Nanobody substitutions against the ribosomal silencing factor RsfS

The surface this nanobody covers on RsfS, a ribosomal silencing factor from Bacteroidota, is a set of strands bordered by loops and helical turns. All structures and outcomes here come from a prediction model rather than measurement, so real binding may differ.

Target sequence: MGENNPELVASKELVNTIVEGIQEKKGANITILDLRKIENMIAEYFVICDGDSNVHVDALSDSVEEVVRRDAGEKPFHVEGKQNAEWILLDYMNVVVHVFQKQVRNYYNLEELWADAGRTDIENLF

Starting binder: QVQLVESGGGLVQAGGSLRLSCAASGFTFRSSNVAWFRRAPGKEREFVAAIHVVIGFATYADSVKGRFTISRDHAKNTVSLQMNSLRPEDTAVYYCAATKGRDIDVYSEDEYDYWGQGTRVTVSA

The predicted pose of the binder on its target:
Amino acid sequence: MGENNPELVASKELVNTIVEGIQEKKGANITILDLRKIENMIAEYFVICDGDSNVHVDALSDSVEEVVRRDAGEKPFHVEGKQNAEWILLDYMNVVVHVFQKQVRNYYNLEELWADAGRTDIENLF
Amino acid sequence: QVQLVESGGGLVQAGGSLRLSCAASGFTFRSSNVAWFRRAPGKEREFVAAIHVVIGFATYADSVKGRFTISRDHAKNTVSLQMNSLRPEDTAVYYCAATKGRDIDVYSEDEYDYWGQGTRVTVSA
Repeated sequence: MGENNPELVASKELVNTIVEGIQEKKGANITILDLRKIENMIAEYFVICDGDSNVHVDALSDSVEEVVRRDAGEKPFHVEGKQNAEWILLDYMNVVVHVFQKQVRNYYNLEELWADAGRTDIENLF
Repeated sequence: QVQLVESGGGLVQAGGSLRLSCAASGFTFRSSNVAWFRRAPGKEREFVAAIHVVIGFATYADSVKGRFTISRDHAKNTVSLQMNSLRPEDTAVYYCAATKGRDIDVYSEDEYDYWGQGTRVTVSA
């Protein structure tokens, strides 16, 4: 199997835990970008979702932090964007979480910026 | 102590290329905005390009779009500016700048906490 690296297994498990945190607060349009074959990327995965307001985006980011801390024992190395909650970035080193307001997500369009990444879209549960 | 060091400047003919590099010591470029600014003789310092190191999103001044590319080299903890199709008006001292700040106006030099000493680029006709 091509996944015998313990850090890779931990990264995929972390991604799954992040998705659970997003779904807990009804985050929408969850996309996972697998960046591992892109040269000069610092992270292995981006997990991207959106909320419908500043308050929702903030609640999503809080939920991810709580669920990841509770279920994976991890804290983010760095958090950006909490002040305005238009785009919150949670940096877990090998995995980076992006929680956007919808219109901000459409503007930056990270999926197109990294179109060479492997892409998995998670069906909304609501 | 944080220190930024630019390299790669020099003399080049119009139409030529140069690659500038900015290396950091005292911190690792991560979740940072890194920018290049330039000061031409007799002019105020102006924005050239910026990149968010983790995300990879880049912003360019209109005057350099399509000719300059900002990029990151994770292994070397550097940010680079590839300058192609150089023109005499690109002659300037080029400065690397960085901040750990959030939600910044990348175009404004006041948003950047750390600055290099600059590297001179001269483009001859």

Numbering runs sequentially along each chain, not by an antibody scheme. Every step makes substitutions in the best binder so far, called the parent, and is judged against it.

1. Problem: Binder Arg30, in CDR1, forms a salt bridge with target Asp91, hydrogen-bonds to the Met93 backbone and lies against Ile42, Phe77 and Met93. Binder Ile55, in CDR2, rests on target Trp87, Leu89 and Leu110, its backbone hydrogen-bonding to Trp114. Is binding preserved, improved or reduced following R30Y/I55D? Solution: Greatly reduced, by prediction, and the parent stays. No reliable pose emerges; losing a salt bridge and burying a charge could both contribute.

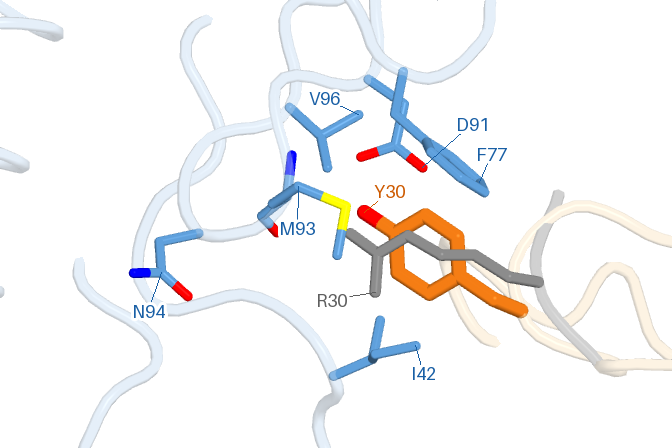
R30Y overlaid on the parent's pose, with the old side chain gray, the new one orange and target residues, including Phe77 and Asp91, blue. In every panel, a dashed line is a polar contact in that particular model; the description keeps to bonds found in a majority of the models.

2. Problem: Binder Ser32, in CDR1, makes no steady contact, while Arg102, in CDR3, grazes target Glu80 and Gly81. Could S32R/R102K cost the binder some grip? Solution: Yes, the predicted grip loosens sharply. The variant cannot be placed confidently, and the sparse original contacts do not explain why.

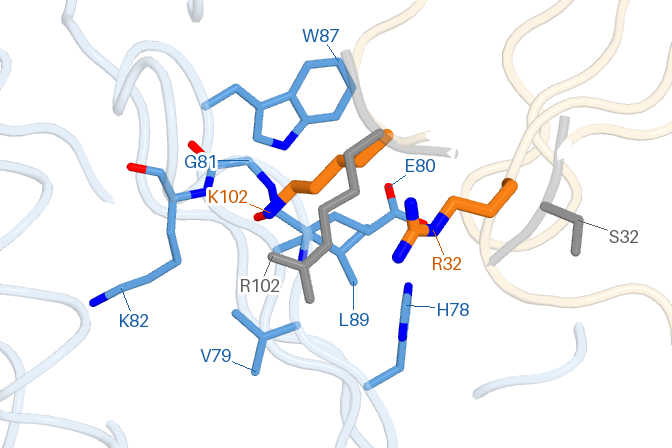
S32R/R102K overlaid on the parent's pose, near target His78, Glu80 and Trp87.

3. Problem: In CDR2, binder His52 lies against target Glu80 and hydrogen-bonds to it, while Gly56 brushes target Leu113 and Trp114. Is binding lower or higher after H52N/G56L? Solution: Much lower in the model, with no dependable pose. Asparagine may not reach Glu80, or leucine may crowd the loop.

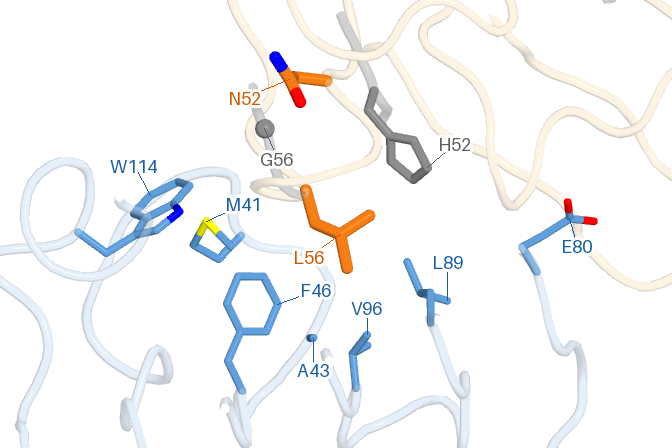
H52N/G56L with target Glu80 and Trp114.

4. Problem: Binder Ile55 sits on target Trp87, Leu89 and Leu110. Does I55L weaken the interaction? Solution: Yes, the predicted interaction weakens greatly, and the pose becomes uncertain. Leucine matches isoleucine in size and oiliness, so the position of the branch probably matters.

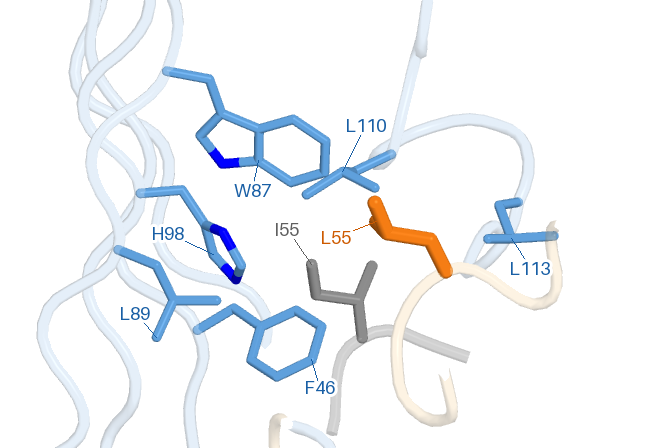
I55L with target Trp87, Leu89 and Leu110.

5. Problem: Binder Gly56 lightly touches target Leu113 and Trp114, as binder Arg102 does target Glu80 and Gly81. Is binding preserved, improved or reduced following G56L/R102H? Solution: Predicted binding is sharply reduced, without a settled pose. Leu56 is a suspect shared with step 3, though neither step isolates it.

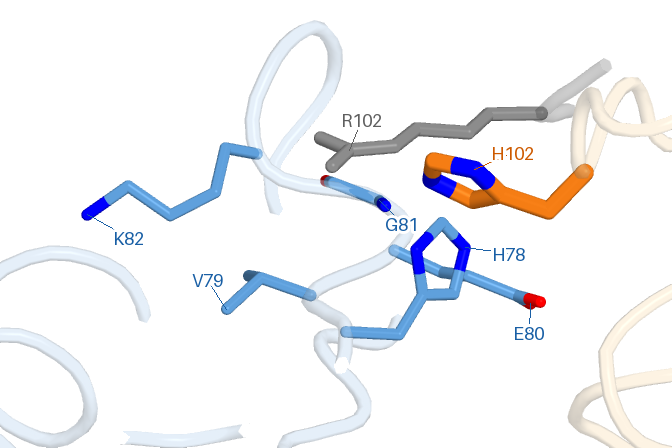
R102H overlaid on the parent's pose, near target Glu80 and Gly81.

6. Problem: Binder Arg30 pairs with target Asp91, while binder Arg102 skims target Glu80 and Gly81. Could R30M/R102T cost some grip? Solution: Yes, the modelled grip is far looser, and no clear pose results. Methionine is long but cannot form a salt bridge, which may matter, although Thr102 could contribute.

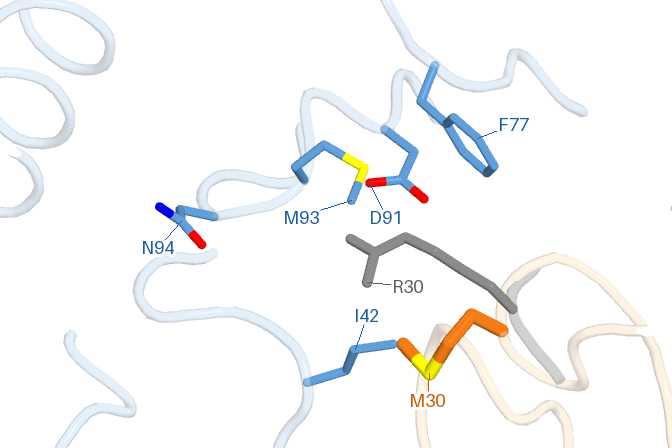
R30M overlaid on the parent's pose, near target Asp91 and Met93.

7. Problem: Binder Arg30 engages target Asp91 and the Met93 backbone, while Asp103, in CDR3, just reaches target Gly81 and Asn84. Is binding lower or higher after R30K/D103S? Solution: Far lower, as computed, with an unreliable pose. Lysine keeps the charge but may not span both partners as arginine's forked tip does; the role of Ser103 is unresolved.

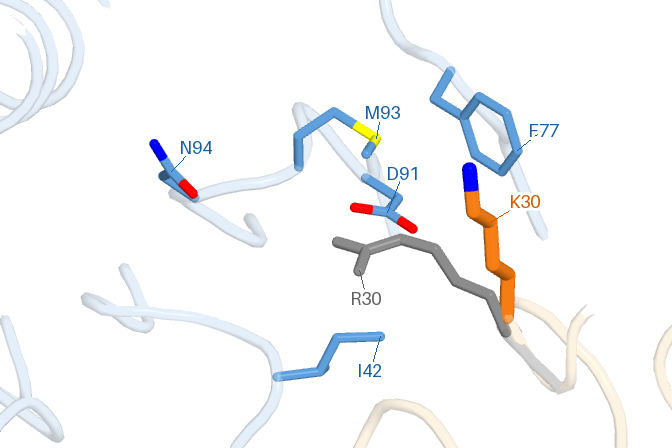
R30K overlaid on the parent's pose, near target Phe77, Asp91 and Met93.

8. Problem: Binder Gly56 makes only glancing contact with target Leu113 and Trp114. Does G56N weaken the interaction? Solution: Yes, the model predicts severe weakening and offers no trustworthy pose. CDR2 may need glycine's small size or unusual backbone freedom here.

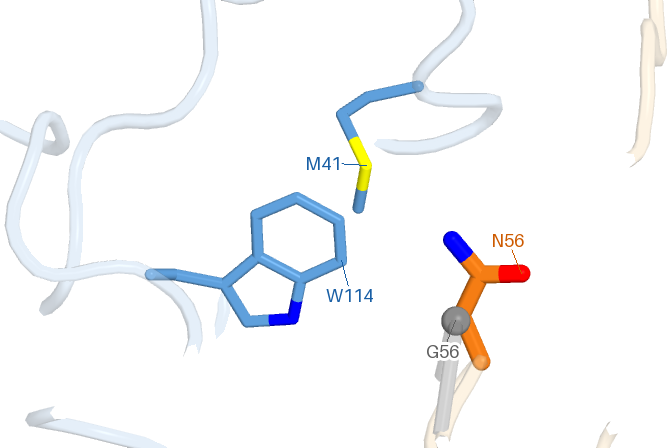
G56N overlaid on the parent's pose, near target Met41 and Trp114.

9. Problem: Binder Arg30 lies along target Ile42, Phe77 and Met93 while pairing with Asp91. Is binding preserved, improved or reduced following R30V? Solution: Heavily reduced in the prediction, with the pose in doubt. This single substitution suggests that a short hydrophobic side chain cannot replace arginine's reach and polar bonds.

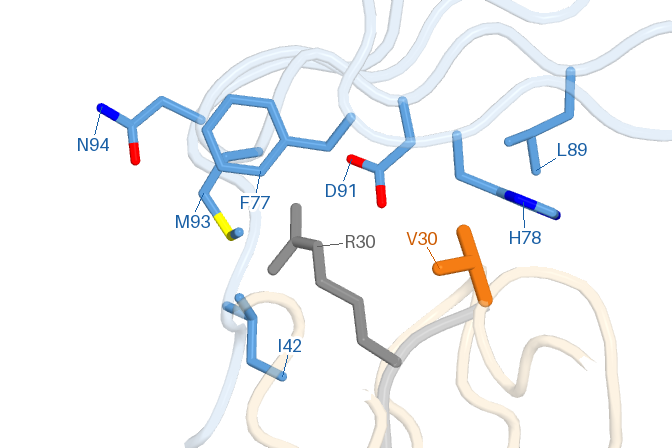
R30V with target Ile42, Phe77 and Asp91.

10. Problem: Binder Arg30 holds target Asp91, and binder Ile55 covers target Trp87, Leu89 and Leu110. Could R30I/I55V cost some grip? Solution: Yes, the expected grip loosens greatly, and placement is uncertain. The lost charge, the reduced hydrophobic bulk at position 55, or both may be responsible.

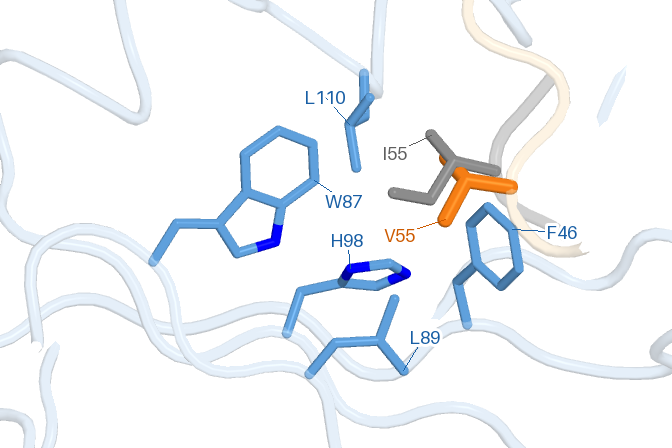
I55V overlaid on the parent's pose, near target Trp87 and Leu110.

11. Problem: Binder Ser31, in CDR1, leans on target His78 and hydrogen-bonds to Asp91; binder Asp103 grazes target Gly81 and Asn84. Is binding lower or higher after S31Q/D103S? Solution: Much lower by prediction, so the starting binder remains the parent. No firm pose emerges. Glutamine may be too long, but Ser103, also present in step 7, could share the blame.

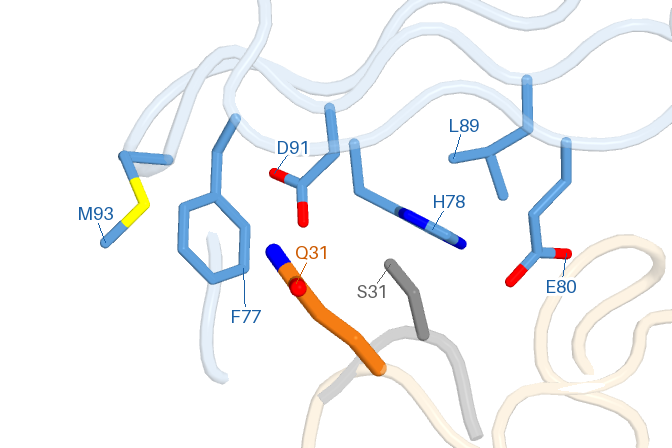
S31Q overlaid on the parent's pose, near target His78 and Asp91.

12. Problem: Binder Ser31 contacts target His78 and Asp91, while Lys100, in CDR3, has no steady partner. Does S31T/K100E weaken the interaction? Solution: No, the predicted interaction tightens, and this variant becomes the parent. Thr31 hydrogen-bonds to target His78 instead of Asp91 and nestles against both and Glu80. Its added methyl may improve the fit, though neither substitution is isolated. The gain comes despite Glu100 approaching the like-charged target Glu80 and binder Val54 losing target Val96.

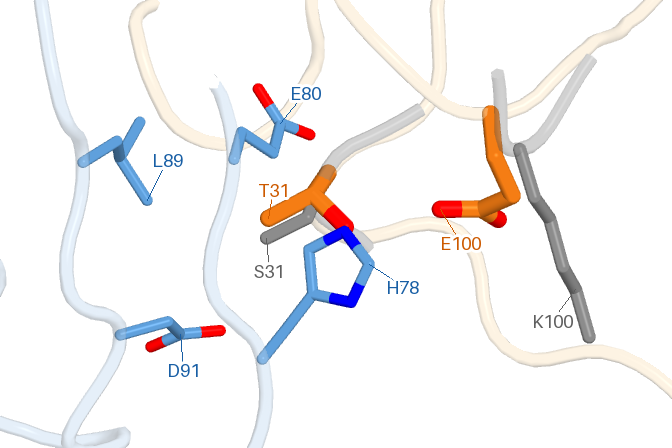
S31T/K100E with target His78, Glu80 and Asp91.

13. Problem: Binder Arg30 still bonds to target Asp91 and the Met93 backbone, while binder His52 now only brushes target Glu80. Is binding preserved, improved or reduced following R30K/H52F? Solution: Greatly reduced in the model, so the parent stays. The pose is unreliable. Lysine may again be a poor substitute for arginine, or phenylalanine may be too bulky.

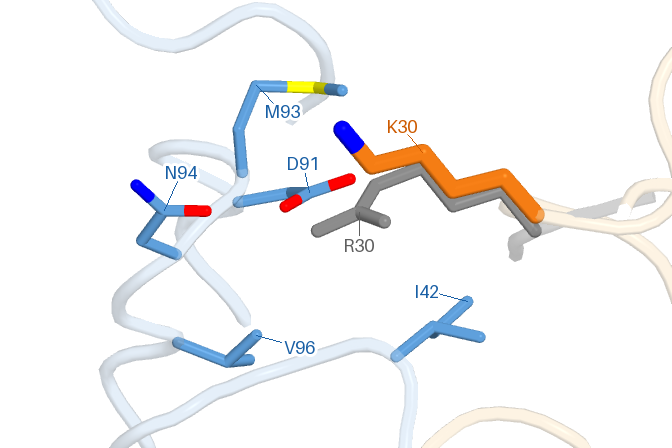
R30K overlaid on the parent's pose, near target Ile42, Asp91 and Met93.

14. Problem: In CDR3, binder Gly101 skims target Glu80. Binder Arg102 now forms a salt bridge with Glu80 and rests on target Trp87, hydrogen-bonding to its backbone. Could G101R/R102V cost some grip? Solution: No, the predicted grip tightens greatly, and both substitutions carry forward. Val102 presses against Glu80 and Trp87, while Arg101 hardly contacts Glu80. Binder His52 gains target Trp87, and binder Val54 and Ile55 gain target Phe46, though Ile55 loses Leu89. Compact hydrophobic packing may suit these strands better than the salt bridge, but the credit belongs to the pair.

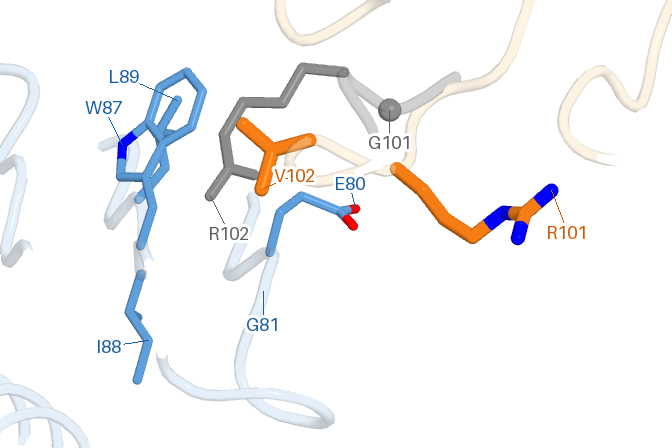
G101R/R102V with target Glu80 and Trp87.

15. Problem: Binder Ile55 now fits against target Phe46, Trp87, Tyr108 and Leu110, while binder Glu100 grazes target His78 and Glu80. Is binding lower or higher after I55V/E100V? Solution: Far lower, as computed, and the parent stays. Val55 keeps Trp87, Leu110 and its backbone bond to target Trp114 but loses Phe46 and Tyr108. Valine probably underfills this site, although Val100, which only brushes Glu80, may contribute.

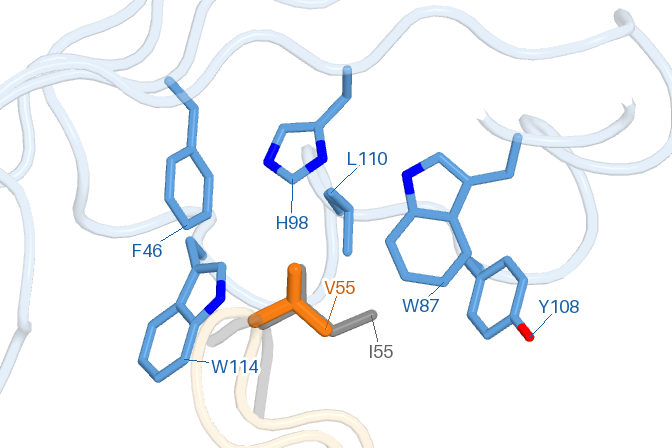
I55V with target Phe46, Trp87 and Tyr108.

16. Problem: Binder Val102 rests on target Glu80 and Trp87. Does V102I weaken the interaction? Solution: No, the modelled interaction tightens, giving a new parent. Ile102 keeps both contacts and adds target Leu89, while binder Val54 trades target Phe46 for Leu89. The extra carbon likely fills space over the hydrophobic strand.

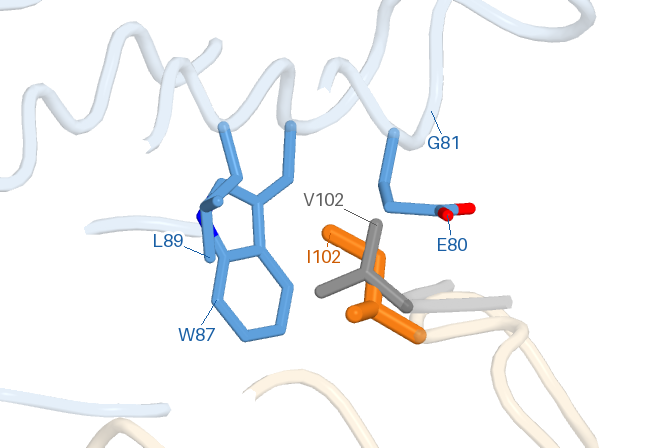
V102I with target Glu80, Trp87 and Leu89.

17. Problem: Binder Val54, in CDR2, touches target Leu89 and Val96. Is binding preserved, improved or reduced following V54L? Solution: Predicted binding is roughly preserved, and the parent stays. Leu54 adds target Ile42 and Phe46; the contacts do not explain why this brings no benefit.

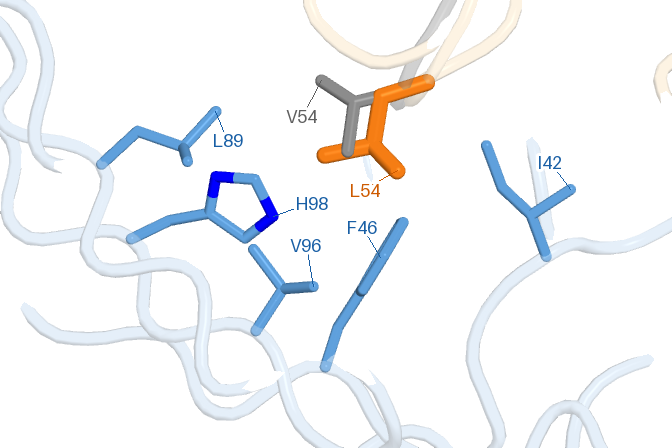
V54L with target Ile42, Phe46, Leu89 and Val96.

18. Problem: Binder Phe29, in CDR1, just reaches target Ile42, and binder His52 lies against target Trp87 and Tyr108. Could F29N/H52Y cost some grip? Solution: Yes, the expected grip loosens sharply, and the parent stays. No dependable pose results. Tyrosine may crowd the interface, or losing phenylalanine may unsettle CDR1.

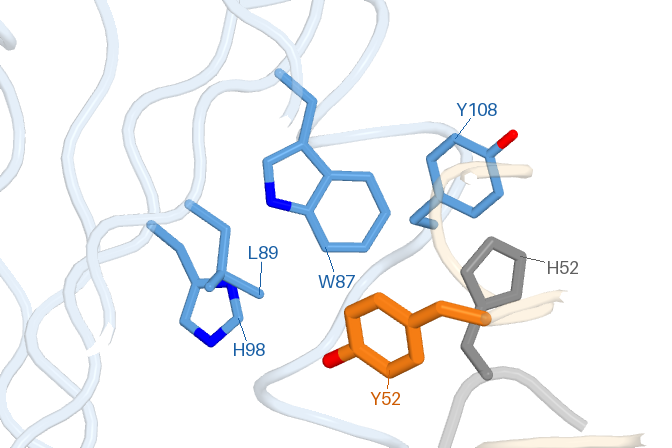
H52Y with target Trp87 and Tyr108.

The best design comes from step 16 and carries S31T/K100E/G101R/R102I. It is predicted to bind far better than the start, with a confidently modelled interface.

Final binder: QVQLVESGGGLVQAGGSLRLSCAASGFTFRTSNVAWFRRAPGKEREFVAAIHVVIGFATYADSVKGRFTISRDHAKNTVSLQMNSLRPEDTAVYYCAATERIDIDVYSEDEYDYWGQGTRVTVSA

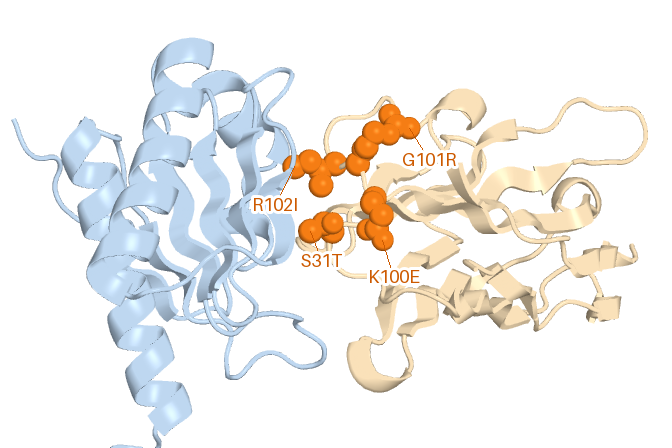
The whole final complex, with the target pale blue, the binder pale orange and side chains that differ from the start as orange spheres.

The predictions favor a charged anchor beside closely fitted hydrophobic side chains. Binder Arg30 supplies the anchor at target Asp91 and the Met93 backbone. Isoleucine is preferred at binder position 55, against target Phe46, Trp87, Tyr108 and Leu110, and at 102, against target Glu80, Trp87 and Leu89. Position 54 accepts valine or leucine.

Around these, the predictions favor keeping binder Gly56, Thr31 against target His78 and Leu89, and His52 against target Trp87 and Tyr108, though positions 31 and 52, like 100 and 101, change only in pairs. Binder Phe57 covers target Tyr107, Tyr108 and Leu113, and framework Arg72 and His74 meet target Asn40 and Ile42 respectively, but none of the three is varied. The predictions argue against replacing Arg30, against shortening, rebranching or charging Ile55, against adding a side chain at 56 and, less certainly, against larger rings at 52.